Target, a BspC domain-containing protein from Chitinolyticbacter: MNRLLLPLLLAAPLLASAAEAPQAVSADVIRCYERLLERVPKRTPYSSILASESQLAAGQVERQRSAFSSRISQPVDARVIIRGTGWRERTEVPLWLKCGLNNGQIVTWEVEKRVSQNPS

Starting design, an 80-residue minibinder: MSAAEERRRKILANLQRMAKREPISPPLRELIRRLAEPDMTPAAMLRELRRFIAEHPDDSSPAAMRLPFNAKRLEEALRQ

Backbone model:
């Protein structure tokens, strides 16, 4: 049985295959979410947070140097943004779950109530 | 230590921490007790998590709602 029938190494199937592989959540998004699962209950009024697998898969990694947020001026070279929710006093609150990265390492984080289409 | 065992320990520690901060249902308390048994393996933990998710779809507590995330991460670690 011979695999010499691979003459159709087309660029188009390559893109389709990559796009349709199991949509793994970005490693940076996973690391950010796990850090926040640990830190948010200890440092904020939210007793817990949640992001669904679809929300994690839609998580954004913005790769540009900037100040982390309007409230935290820490310079970062990437920012992870995840839509999620948190619980505070039995009330569900929509949150932006945010981590700032430098050289692949989380250097700062924040949770922010979602009141607009974009985090600050 | 394997990636799956590391993930297993992390999952258990997080669930135990949440159970100290919030009331949890009797079925979820029993799940955590079983997951804490000394012979619990990563593969057995995955089966227990999947079983609970299927049997308790109405449990909307924060700890229960994290179990699909935990199961997915454990499954990925087992596939190493």
């Amino acid at each position: 049985m011979n695999r010499l029938l691979l003459p159709l190494l087309l660029a188009a199937p390559l893109l389709a295959s990559a796009a349709e592989a199991p949509q793994a959540v970005s490693a940076d998004v996973i690391r950010c979410y796990e850090r926040l699962l640990e830190r948010v209950p200890k440092r904020t009024p939210y007793s817990s947070i949640l992001a669904s697998e679809s929300q994690l898969a839609a998580g954004q990694v913005e790769r540009q140097r900037s100040a982390f947020s309007s409230r935290i001026s820490q310079p970062v070279d990437a920012r992870v943004i995840i839509r999620g929710t948190g619980w505070r006093e039995r009330t569900e609150v929509p949150l932006w779950l945010k981590c700032g990265l430098n050289n692949g390492q989380i250097v700062t984080w924040e949770v922010e109530k979602r009141v607009s289409q974009n985090p600050s | 230590m394997s990636a799956a065992e590391e993930r297993r320990r992390k999952i258990l520690a997080n669930l135990q921490r949440m159970a100290k901060r919030e009331p949890i249902s009797p079925p979820l308390r029993e799940l955590i007790r079983r997951l804490a048994e000394p012979d619990m393996t990563p593969a057995a933990m995955l089966r227990e998590l999947r079983r609970f998710i299927a049997e308790h779809p109405d449990d909307s507590s924060p700890a229960a709602m994290r179990l699909p995330f935990n199961a997915k991460r454990l499954e990925e670690a087992l596939r190493q």

The target site has a helical side, with hydrophobic Ile30, Tyr33, Leu37 and Leu56 near acidic Glu34 and Glu38. Pro41, Lys42 and a loop lead on to a strand running from Ser47 to Leu50, with Trp87 nearby. The starting binder meets this surface mainly through helices 1 and 4. All structures and outcomes here are computed predictions, untested by experiment.

Each design makes one substitution in the parent sequence, meaning the best sequence so far, and is compared with it.

Changing binder asparagine 14 to valine, in helix 1, is predicted to weaken binding. Asn14 has no steady contact with the target, yet the valine design cannot be placed on the site with confidence. The contacts do not explain this, though valine's branched side chain is generally a poor fit for a helix.

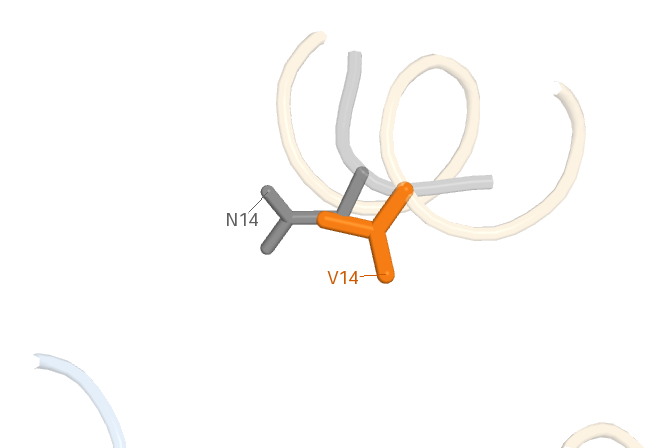
Asparagine 14 to valine, with no target residue near enough to draw; close-ups show the old side chain in gray, the new one in orange and target residues in blue. These views use one predicted model apiece and draw its polar contacts as dashes; the discussion ignores those that don't recur across predictions.

With proline 62 to lysine, in helix 4, the modelled interface deteriorates. Pro62 rests against target Ser48 and Trp87, whereas the lysine design has no reliable bound position. A compact ring probably suits the tryptophan surface better than a flexible, charged chain does.

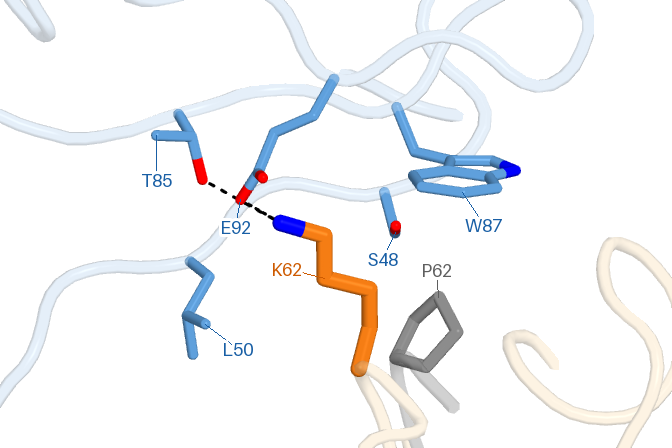
Proline 62 to lysine, beside target Ser48, Leu50 and Trp87.

Methionine 65 to tryptophan, also in helix 4, is computed to be unfavorable. Met65 lies against target Leu50, and with Trp65 the binder's placement becomes uncertain. Both are hydrophobic, so the likely difficulty is shape: methionine can bend around a leucine, while a large, rigid indole cannot.

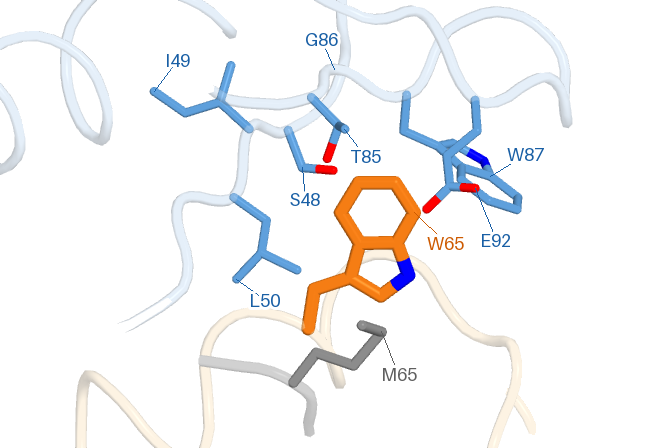
Methionine 65 to tryptophan, near target Ser48, Leu50 and Trp87.

Computed binding goes down with arginine 73 to glutamine. From helix 4, Arg73 touches target Ile30 and forms a salt bridge with Glu53. The glutamine design settles into no dependable arrangement, perhaps because the shorter, neutral side chain cannot combine hydrophobic contact with charge pairing.

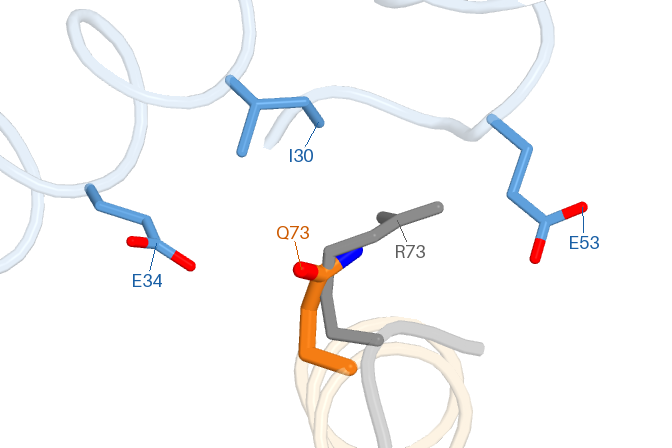
Arginine 73 to glutamine, with target Ile30, Glu34 and Glu53.

Arginine 7 to glutamine, in helix 1, is predicted to diminish binding. Arg7 forms a salt bridge with target Glu34, which neutral glutamine cannot replace, and the resulting complex is too uncertain to interpret. This suggests that positive charge helps hold this end of the helix against the target.

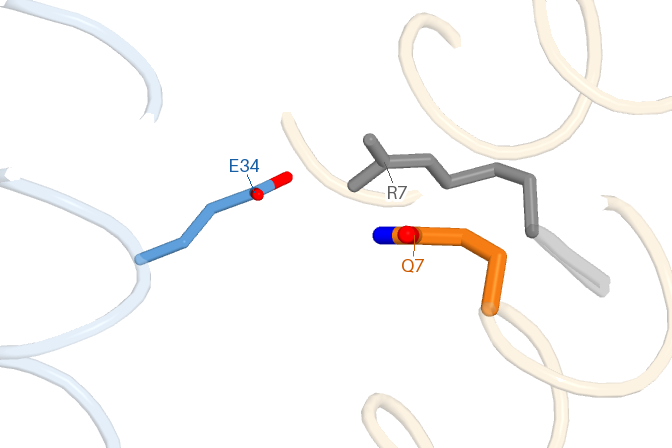
Arginine 7 to glutamine, opposite target Glu34.

With arginine 66 to asparagine, in helix 4, the modelled interface improves greatly. Arg66 leans on target Leu37 and hydrogen-bonds to the backbone of Ile49. Asn66 keeps the backbone bond and trades the Leu37 contact for a hydrogen bond to target Tyr33, so a short amide appears well suited to linking the target's helix and strand.

The rest of the interface shifts too. Binder Met18 meets target Ser48, and binder Arg17 comes against target Lys42 despite their like charges. Binder Arg21 stops packing against target Pro41, and binder Arg73 gives up Glu53, pairing with target Glu34 instead. The smaller residue may let the whole binder settle differently. This design becomes the parent sequence.

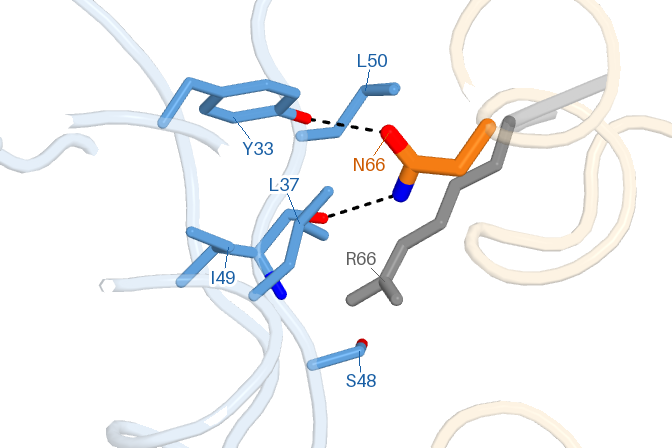
Arginine 66 to asparagine, among target Tyr33, Leu37 and Ile49.

Replacing arginine 21 with phenylalanine, in helix 1, is computed to be unfavorable. Arg21 now hydrogen-bonds to the backbone of target Pro41 and Pro45 and lies against Ser47. Phe21 keeps only the Ser47 contact. Binder Arg17 also no longer sits close to the like charge of target Lys42, but any relief seems outweighed by the loss of hydrogen bonds that a phenyl ring cannot donate.

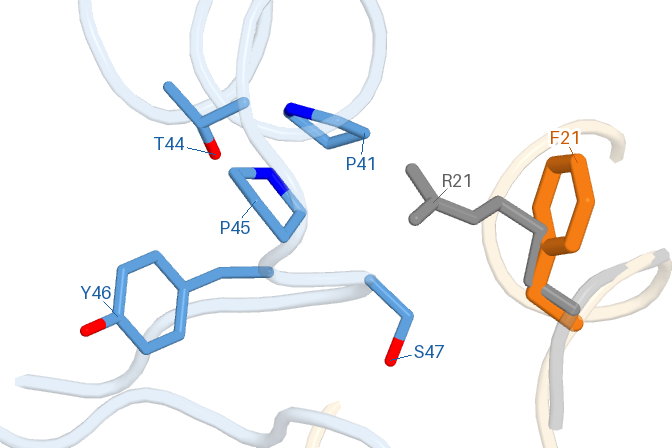
Arginine 21 to phenylalanine, alongside target Pro41, Pro45 and Ser47.

Phenylalanine 69 to glutamate is predicted to weaken binding sharply. Phe69, in helix 4, nestles among target Ile30, Tyr33, Glu34, Leu37 and Leu56, and the glutamate design has no trustworthy bound position. Removing the ring and bringing negative charge to a hydrophobic patch edged by acidic residues probably both contribute.

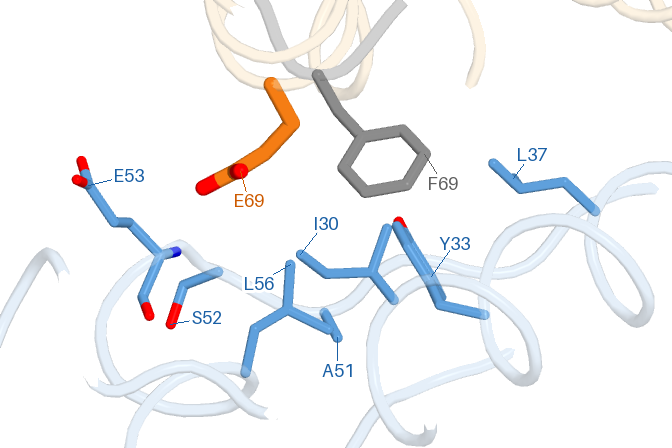
Phenylalanine 69 to glutamate, facing target Ile30, Tyr33, Leu37 and Leu56.

For arginine 73 to histidine, computed binding goes down steeply. In the parent sequence, Arg73 lies across target Ile30 and Glu34 and forms a salt bridge with the latter. His73 retains only Ile30, presumably because its short, mostly neutral side chain lacks the reach and charge to engage Glu34.

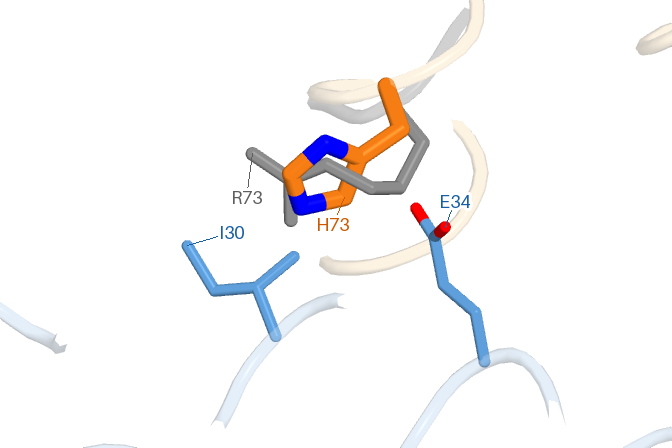
Arginine 73 to histidine, with target Ile30 and Glu34.

Phenylalanine 69 to tyrosine makes the modelled interface deteriorate markedly. Tyr69 still touches target Tyr33, Glu34 and Leu56 and adds a hydrogen bond to Glu34, but it loses Ile30 and Leu37. Elsewhere, binder Lys10 pairs with target Glu34 and binder Asn66 touches target Leu50. However, binder Arg21 and Asn66 lose their bonds to the backbone of target Pro45 and Ile49, respectively, and binder Arg73 leaves target Ile30. Accommodating the hydroxyl seems to displace the ring and its neighbors, costing more than the new contacts return.

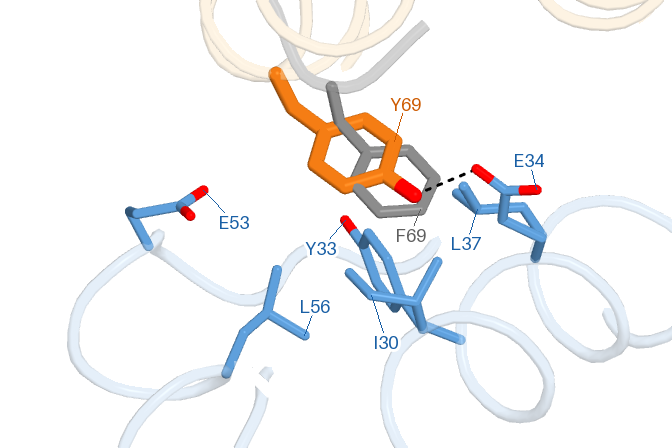
Phenylalanine 69 to tyrosine, among target Ile30, Tyr33, Glu34, Leu37 and Leu56.

Arginine 73 to phenylalanine is computed to be highly unfavorable. The ring touches target Ile30 and Glu34, as arginine does, but forms no salt bridge. Binder Phe69 loses those same residues, and binder Met18 leaves target Ser48. New contacts from binder Arg21 to the target Thr44 backbone and from binder Asn66 to target Leu37 do not compensate. The added ring may compete with Phe69 for the same surface.

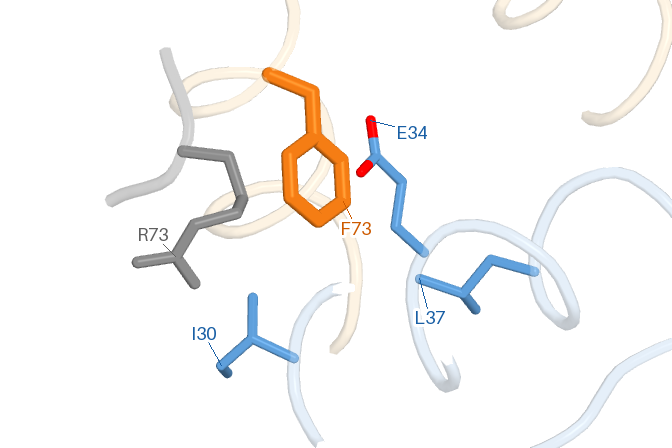
Arginine 73 to phenylalanine, by target Ile30, Glu34 and Leu37.

The substitution of arginine 73 to glutamate is predicted to diminish binding. Glu73 only grazes target Ile30 and loses Glu34, as might be expected between like charges. Yet the setback is smaller than with histidine or phenylalanine, so charge alone cannot account for this position; a rigid ring may be harder to accommodate than a flexible chain.

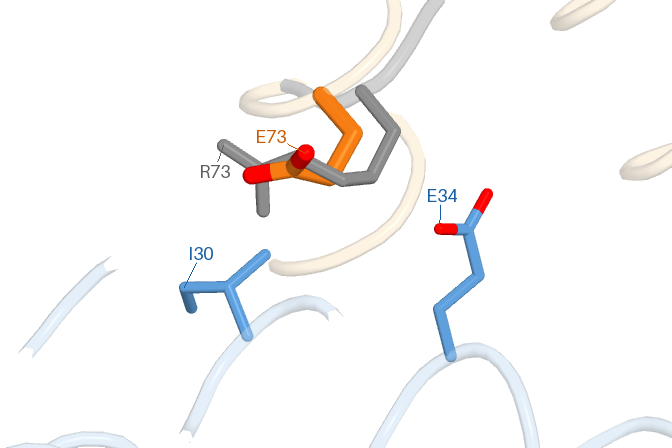
Arginine 73 to glutamate, near target Ile30 and Glu34.

With asparagine 66 to valine, computed binding goes down substantially. Val66 touches target Leu37 but loses the hydrogen bonds to Tyr33 and the Ile49 backbone. Binder Arg17 and Met18 also part from target Lys42 and Ser48. Valine is about as small as asparagine, which suggests that this position needs the polar amide as well as modest size.

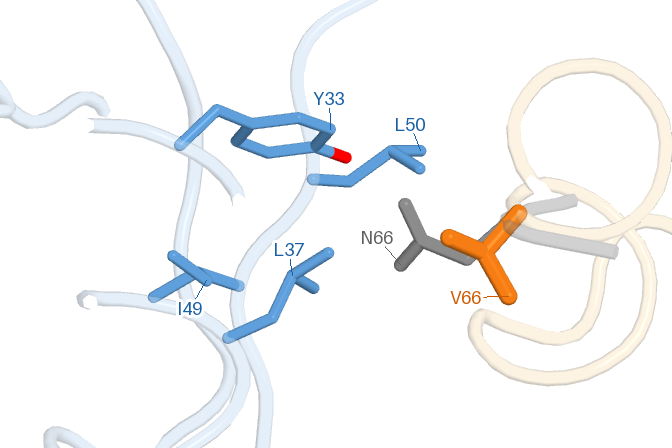
Asparagine 66 to valine, beside target Tyr33, Leu37 and Ile49.

Asparagine 14 to histidine is computed to be unfavorable. In this parent sequence, Asn14 just brushes target Leu37 and Glu38, while His14 sits more fully against Leu37. The contacts give no clear reason for the decline, but here, as with valine, asparagine is preferred.

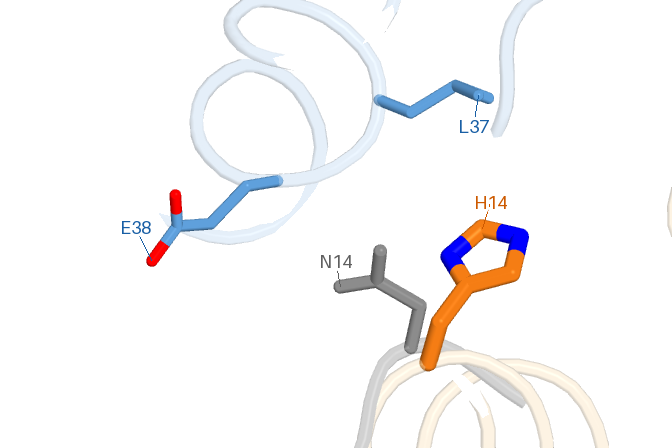
Asparagine 14 to histidine, next to target Leu37 and Glu38.

Changing arginine 7 to lysine is predicted to strengthen binding. Lys7 preserves the salt bridge to target Glu34 and also lays its side chain against that residue. Taken with the glutamine result, this suggests that the position needs positive charge and that the slimmer lysine fits more closely. This design becomes the parent sequence, carrying Asn66 with it.

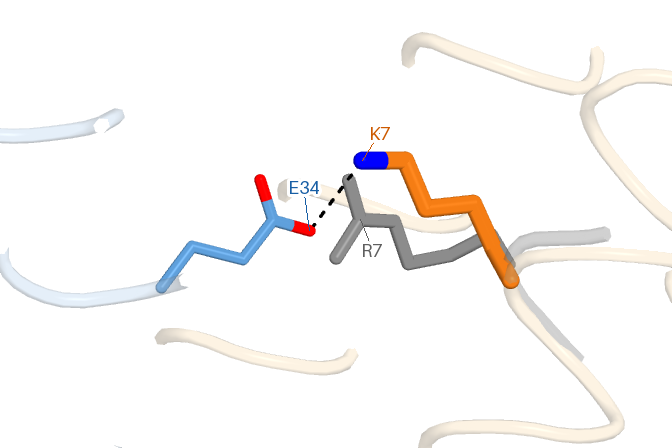
Arginine 7 to lysine, opposite target Glu34.

Arginine 79 to alanine leaves computed binding essentially unchanged. Neither residue makes lasting contact with the target from the end of helix 4, so the lost charge probably has no partner to miss. The substitution is not kept.

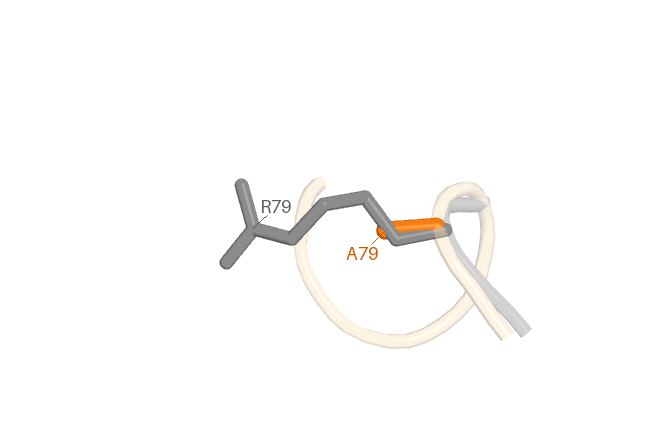
Arginine 79 to alanine, with no target residue within drawing range.

With alanine 3 to proline, the modelled interface stays about the same. Neither side chain steadily touches the target. Proline can disrupt a helix but is often tolerated in the first turn, as it seems to be here in helix 1. The parent sequence keeps alanine.

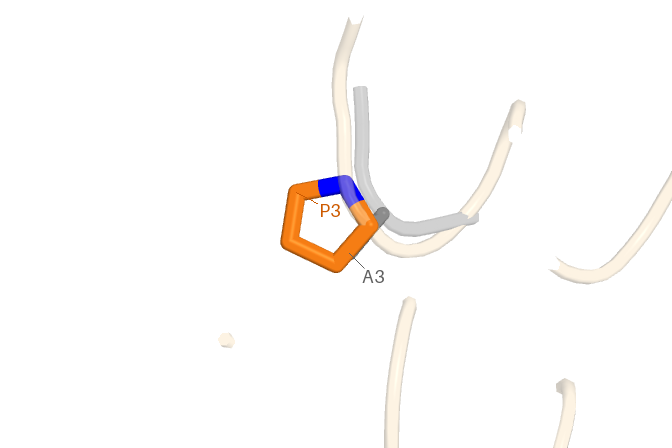
Alanine 3 to proline, with no target residue close enough to show.

Lysine 10 to arginine, in helix 1, is computed to be roughly neutral. Lys10 pairs with target Glu34 in the starting design but now only skims Glu38, and Arg10 does the same. With the charge conserved and so little contact, there is probably little to distinguish them, and lysine stays.

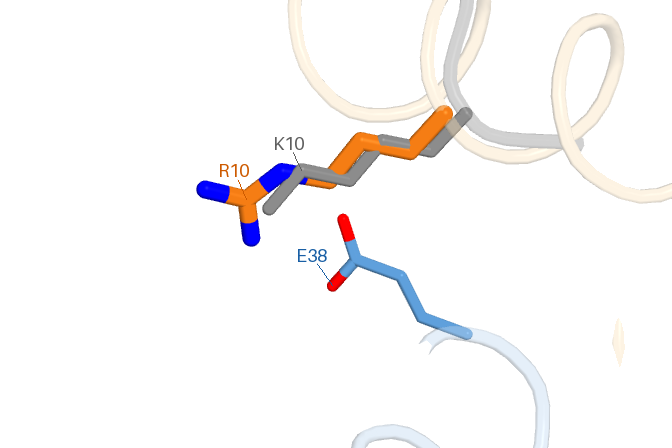
Lysine 10 to arginine, near target Glu38.

The best design overall combines arginine 66 to asparagine with arginine 7 to lysine. Its modelled interface is confidently placed and greatly improves on the start.

Final sequence: MSAAEEKRRKILANLQRMAKREPISPPLRELIRRLAEPDMTPAAMLRELRRFIAEHPDDSSPAAMNLPFNAKRLEEALRQ

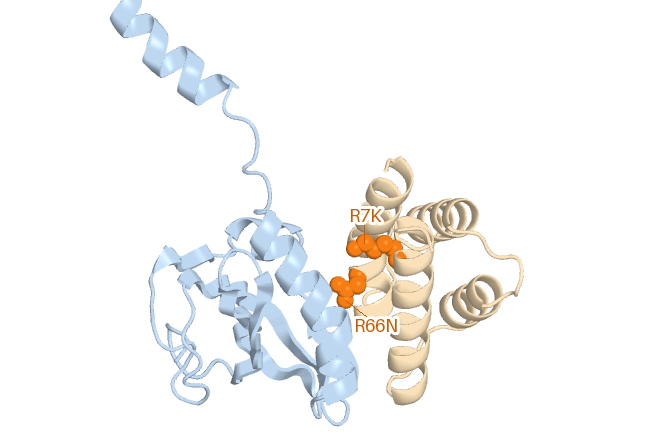
The whole final complex, with the target in pale blue, the binder in pale orange and the side chains that differ from the start as orange spheres.

For this target, the predictions favor an interface centered on binder helix 4. Position 69 calls for a nonpolar aromatic ring against target Ile30, Tyr33, Leu37 and Leu56. Position 66 calls for a short amide that bonds to target Tyr33 and the Ile49 backbone. Compact Pro62 against target Trp87 and flexible Met65 against target Leu50 extend the packing. Arginine is preferred to every replacement tried at 73, although in the final model it lies against target Ile30 and Glu34 without a salt bridge.

On helix 1, the predictions favor lysine at 7 to pair with target Glu34, and a long hydrogen-bond donor, arginine, at 21 for the backbone of target Pro41 and Pro45. Asparagine is favored at 14, where it bonds to the target Leu37 backbone in the final model. Binder Arg17, Met18, Glu22 and Pro23 also make contact, but their preferences are untested, while positions 3, 10 and 79 tolerate the substitutions tried.

The predictions argue against a hydroxyl or acid at 69, rings or shorter polar chains at 73, and valine or arginine at 66. They also disfavor lysine at 62, tryptophan at 65, phenylalanine at 21, valine or histidine at 14, and loss of the positive charge at 7.